Side-chain replacements in a minibinder against an OmpA-like domain

The target was an OmpA-like domain-containing protein from Alphaproteobacteria, or possibly one domain of it: MRVNFAFDSAAIALDQKPALRQLCRIMEEMDIKLVRVIGHTDAVGGAAYNQQLSMLRAKEVTRFFADECHIALERLEAVGVGEQFLLNSGNPKADENRRVEFQAVS

The starting design was an 86-residue minibinder: NSSNLNRRVRFELVLEDPSGIRFILIGKRPLKDALEAVRRFIEFFYGAEPSEVEIYTEDGEEIPFEDVAEYLAEHPGAVFRIRLRQ

The target site comprised a strand running from E101 to S106, a helix carrying A19, Q22, L23, R25, I26 and E29, and the loop residues M1, R2, V3, M30 and I32. All structures were computed, and every gain, loss or tie in binding was calculated rather than measured. Each variant was made from the best design so far, the parent. Replacements always refer to the binder, which began without a reliable modelled position on the target.

The first variant, I21V/F23Y/I26N/F41L, changed three residues in the binder's second strand and one in its second helix, none with assignable contacts. It scored below the parent and was dropped. It also lacked a reliable pose, so contacts could not explain the difference.

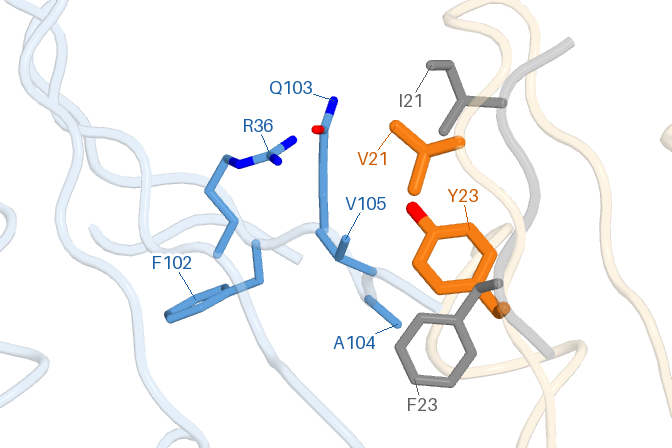
F23Y and I21V near target F102 to V105, with the parent laid onto the variant's pose, old side chains gray, new ones orange and target residues blue. These views use one predicted model apiece and draw its polar contacts as dashes; the text counts only contacts that most of the models share.

L25F/F41Y/F44M/F45V fell mostly on the helix, again at residues with no defined partners. Predicted binding was weaker. The binder still had no settled placement, and the starting design stayed.

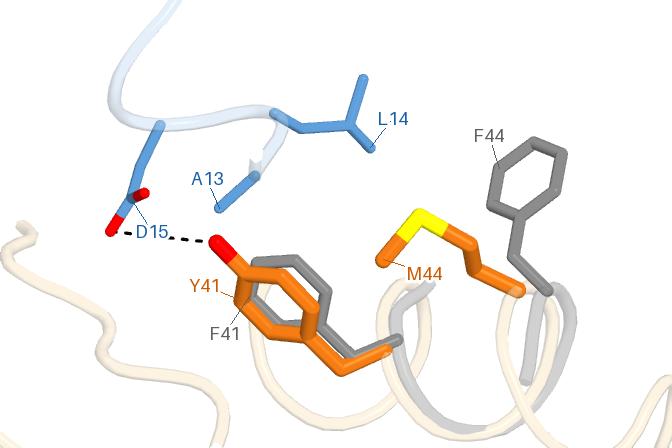
F44M and F41Y near target A13, L14 and D15, with the parent laid onto the variant's pose.

I24T/L25V/I26F/F44L replaced three consecutive strand residues and one helix residue, likewise without known contacts. It came out far ahead in the prediction and became the parent. The binder's strand now paired with the target's, with backbone hydrogen bonds from T24 to target F102 and A104, and from F26 to target A104 and S106. The F26 ring lay against target Q103, while V25 only grazed the strand. Binder L44 nestled against target I26, E29 and M30, and its backbone bonded to target Q22. Strand pairing backed by hydrophobic helix packing probably fixed the pose, though no single replacement could be credited.

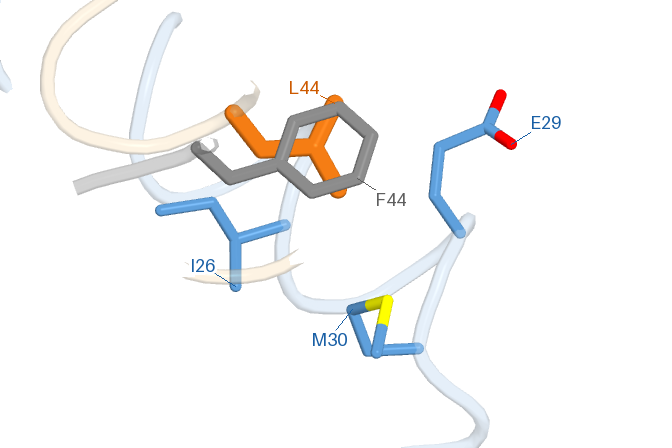
F44L beside target I26, E29 and M30.

In R10K/I21L/G27A, the old R10 had no steady partner, I21 touched target M1, R2 and F102, and G27 brushed target S106. The calculation favored this variant, and all three replacements were carried forward. Binder L21 kept only target F102, and K10 and A27 behaved like their predecessors. Elsewhere, binder S19 gained packing on target R2, and T24 on target Q103, suggesting that the strand had settled more snugly.

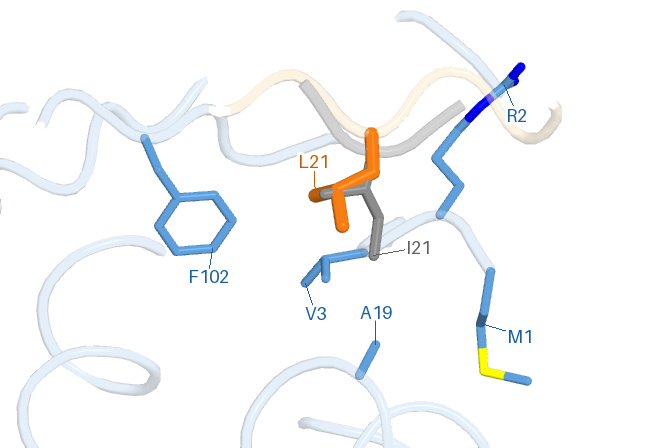
I21L among target M1, R2, V3, A19 and F102.

L21R/R22K/F26G/R40Q involved two residues contacting target F102, the ring on target Q103, and an arginine salt-bridged to target E29. It scored far below the parent. No dependable pose remained. Plausibly, a charge beside target F102, a flexible glycine in the paired strand and the loss of the salt bridge were too much together.

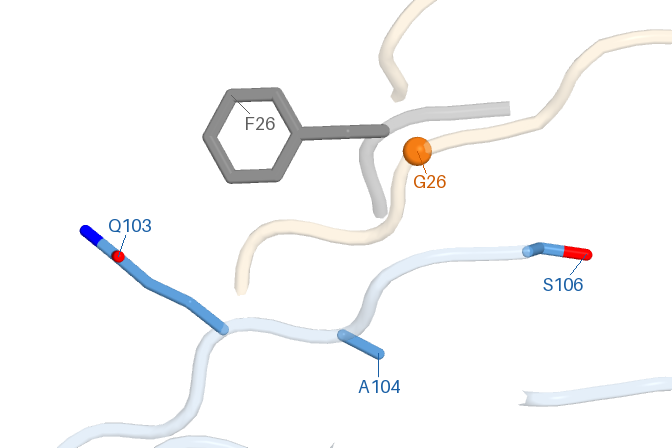
F26G near target Q103, A104 and S106, with the variant laid onto the parent's pose.

Before D17L/G20A/K28I, binder D17 hydrogen-bonded to the backbone of target M1, G20 skimmed target R2, and K28 paired with target S106. The set was predicted to weaken binding. Binder I28 kept the pairing, L17 touched target M1, and A20 reached target L87. However, the bonds from binder D17 and S19 to the target's first two residues disappeared, and the new nonpolar contacts apparently did not compensate.

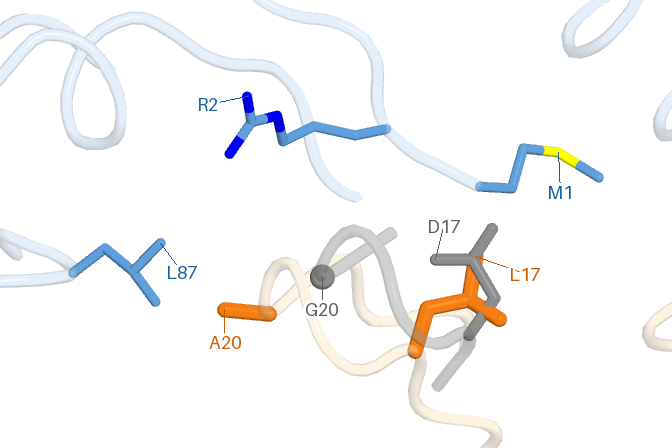
D17L and G20A with target M1, R2 and L87.

V25I/F26Y/A27R changed the ring on target Q103 and its two neighbors, both in marginal contact with target S106. Predicted binding was far weaker, and the binder could no longer be placed reliably. Added bulk along the paired strand may have hindered its approach.

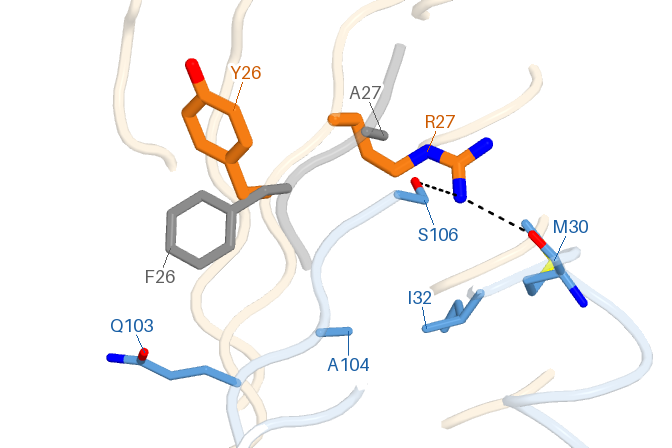
F26Y and A27R near target M30, I32, Q103 and S106.

G20T/F26Y/R29Y combined that tyrosine with changes to the glycine near target R2 and to R29, which hydrogen-bonded to target M30 and S106. It came out far behind in the prediction. Binder Y26 kept the phenylalanine's contacts, and T20 touched target L87 and E96. Binder Y29 still bonded to target S106 but lost the arginine's bonds to the target backbone, and S19 lost its hydrogen bonds too. The likely cost lay at the two ends of the strand.

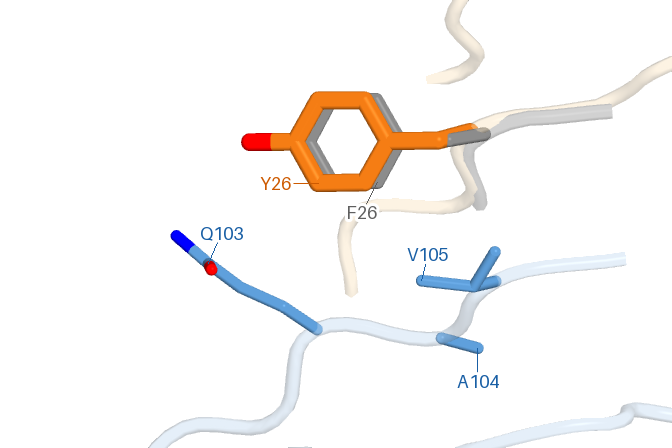
F26Y against target Q103, A104 and V105.

In R22V/F23L/A27T, the old R22 paired with target F102, F23 rested on target L23, I26, F102 and A104, and A27 brushed target S106. The variant scored about level with the parent, which was retained. Binder V22 preserved the pairing, the leucine kept target I26 and F102, and T27 bonded to the backbone of target S106. A few contacts elsewhere lapsed, so gains and losses may have cancelled.

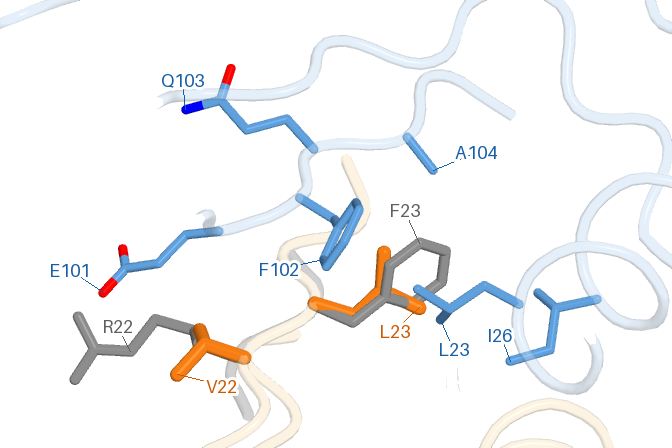
F23L and R22V with target L23, I26, E101 and F102.

D17E/L21Y/F26I/F41M altered the partners of target M1, F102 and Q103, plus a ring lying on target I26, M30 and I32. The calculation strongly disfavored it. Binder E17 held on to target M1, but Y21 left target F102 for M1, R2, V100 and E101. Binder I26 lost target Q103, M41 lost target I32, and S19 lost its hydrogen bonds. Thinner packing at several places was a plausible cause.

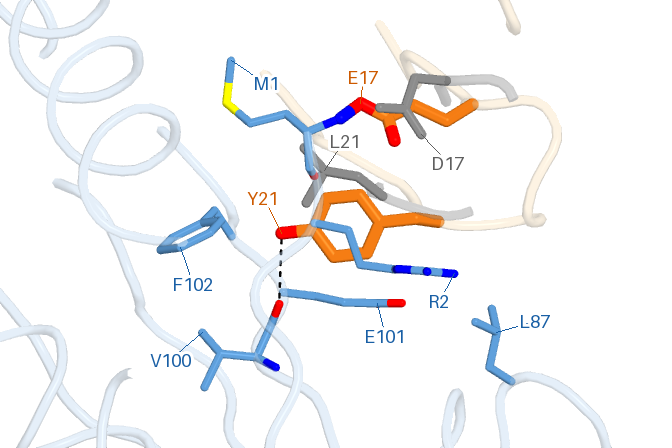
L21Y and D17E near target M1, R2, V100 and E101, with the parent laid onto the variant's pose.

R22Q/F23W/F26D/R29E changed residues contacting the target strand from F102 to S106, with binder F23 also reaching the target helix. It scored far below the parent and had no trustworthy pose. Tryptophan may have been too large, aspartate favors strands poorly, and glutamate could not donate the arginine's hydrogen bonds.

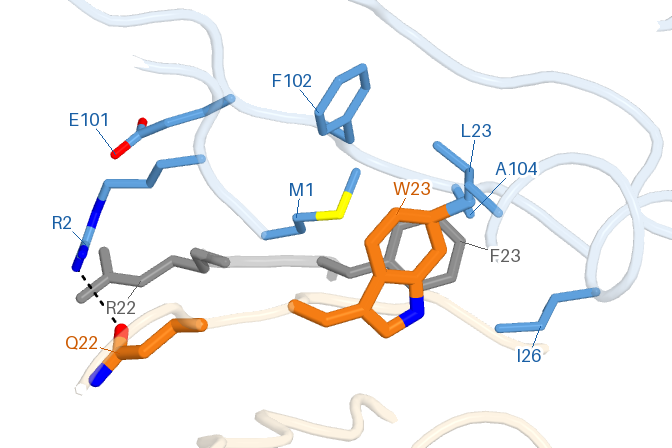
F23W and R22Q near target L23, I26, E101 and F102.

For S19E/F26M/F45L/Y46Q, the parent had S19 bonded to target M1 and R2, F26 on target Q103, F45 on target L23 and I26, and Y46 just reaching target Q22. Predicted binding was much weaker. Binder E19 formed a salt bridge with target R2, but M26 lost target Q103, L45 kept only target I26, and Q46 had no steady partner. Binder F23 and F41 also lost packing, and the new ion pair seemed a poor exchange for the loosened hydrophobic cluster.

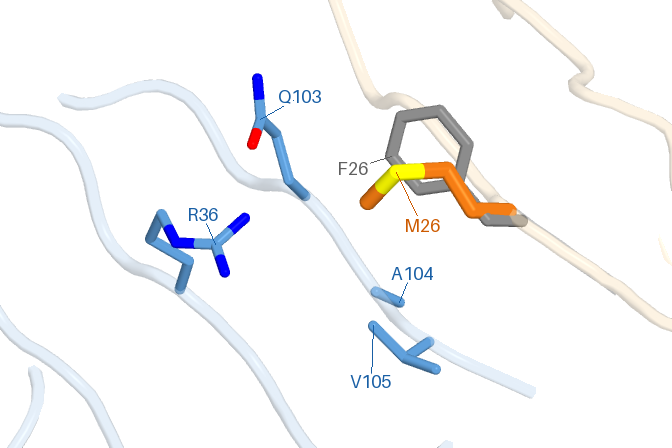
F26M with target R36, Q103, A104 and V105.

L21F/F23L/Y46F replaced the leucine on target F102, the ring between the target's helix and strand, and the tyrosine near target Q22. It was predicted to strengthen binding and became the parent. Binder F21 now spanned target V3, A19, L23 and F102, while binder L23 touched target L23, I26 and F102, and F46 stayed peripheral. Some hydrogen bonds to target M1 and R2 were lost. The ring's wider hydrophobic reach was the likeliest benefit, perhaps accommodated by the smaller neighbor at 23.

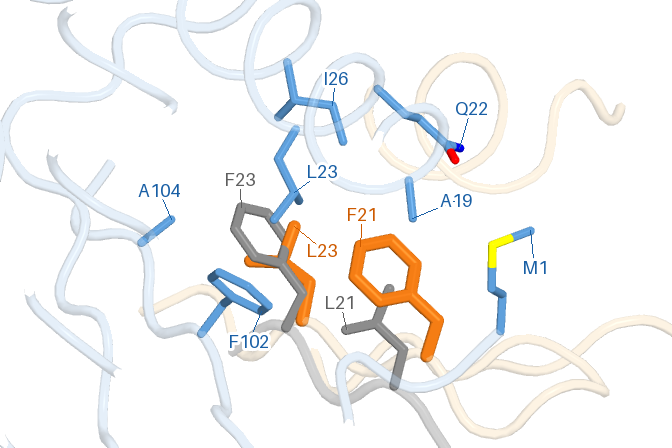
L21F and F23L among target A19, L23, I26 and F102.

L23Q/R29K/L44A changed two leucines that shared target I26, along with the arginine on target S106. This variant fell far behind in the prediction. Binder K29 kept the arginine's contacts, but Q23 retained only target F102, and A44 only target I26. Binder F41 also lost target I26, and F45 its bond to target Q22. A polar side chain and a truncation together probably undermined the packing on the target helix.

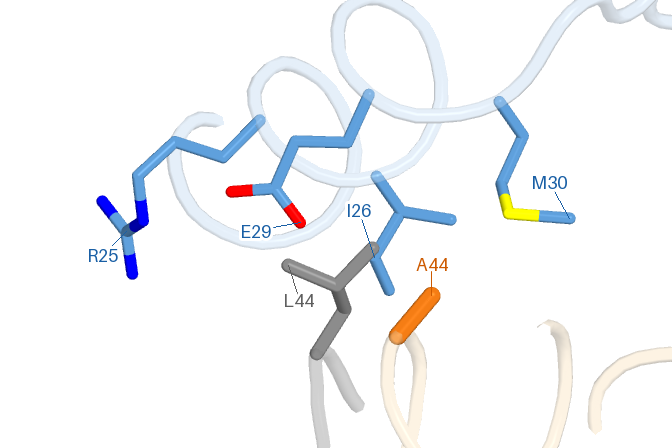
L44A beside target R25, I26, E29 and M30.

F21Y/R22H/F45S altered the recently added ring, an arginine now salt-bridged to target E101, and a ring on target I26. It was heavily disfavored by the calculation. Binder Y21 kept target F102 but traded the other hydrophobic partners for target M1 and R2, as though its hydroxyl suited that patch poorly. Binder H22 paired with target F102 but made no salt bridge. Binder S45 lost its packing, and R40 and F41 lost some of theirs, which probably added to the cost.

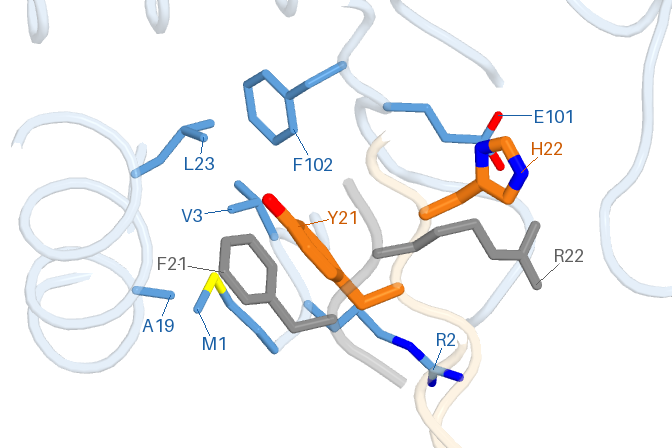
F21Y and R22H with target M1, R2, V3, E101 and F102.

In F26L/R29V/F46W, the old residues touched target Q103, S106 and, faintly, Q22. The variant scored far below the parent. Binder L26 stayed paired but packed against target V105, and W46 remained marginal. Binder V29 made no steady contact and K28 lost its backbone bond to target S106, suggesting that this end of the pairing had frayed.

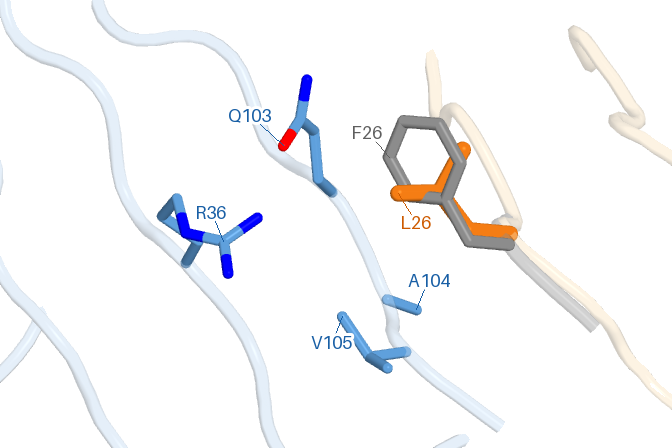
F26L near target R36, Q103, A104 and V105.

F21L/F26I/L44A shrank the ring on the target V3 patch, the ring on target Q103, and the leucine on target I26, E29 and M30. Predicted binding was essentially unchanged, and the parent stayed. Binder L21 kept target L23 and F102, binder I26 kept the backbone pairing, and A44 touched target M30. Binder T24 picked up target Q103, while R40 exchanged its salt bridge with target E29 for a bond to that residue's backbone. These contacts did not fully explain the tolerance, but F26I and L44A evidently need not be costly in every setting.

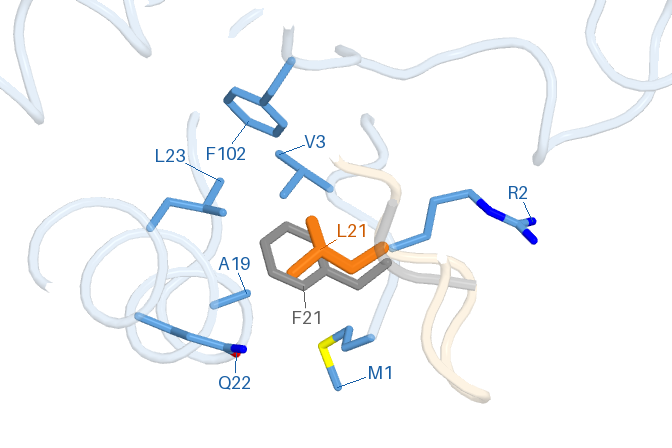
F21L among target V3, A19, L23 and F102.

The best design overall was therefore the L21F/F23L/Y46F variant, which differed from the start by R10K/I21F/F23L/I24T/L25V/I26F/G27A/F44L/Y46F. It scored far above the starting design and had a confidently predicted interface.

Its sequence was: NSSNLNRRVKFELVLEDPSGFRLTVFAKRPLKDALEAVRRFIELFFGAEPSEVEIYTEDGEEIPFEDVAEYLAEHPGAVFRIRLRQ

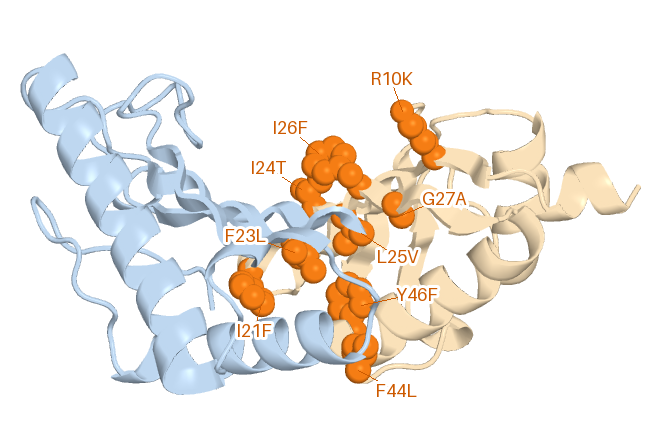
The final complex, with the target pale blue, the binder pale orange and side chains that differ from the start as orange spheres.

The predictions favored a binder that paired a strand with target F102 to S106, using the backbone at positions 24, 26 and 28, and covered the adjoining hydrophobic surface. Binder position 21 did best with phenylalanine, with leucine workable, and position 23 accepted leucine or phenylalanine. Phenylalanine at 26 added packing on target Q103, although isoleucine was tolerated in one combination. On the binder helix, F41, L44 and F45 surrounded target I26, with alanine at 44 likewise tolerated once. Polar binder residues lined the rim: S19 by target M1, R22 by target E101, R29 by target S106 and R40 by target E29.

The calculation disfavored variants with tyrosine or arginine at binder position 21, glutamine or tryptophan at 23, glycine, aspartate or tyrosine at 26, a smaller side chain at 41 or 45, or any tested replacement of R29. Because replacements always came in groups, these single-position preferences remained inferences.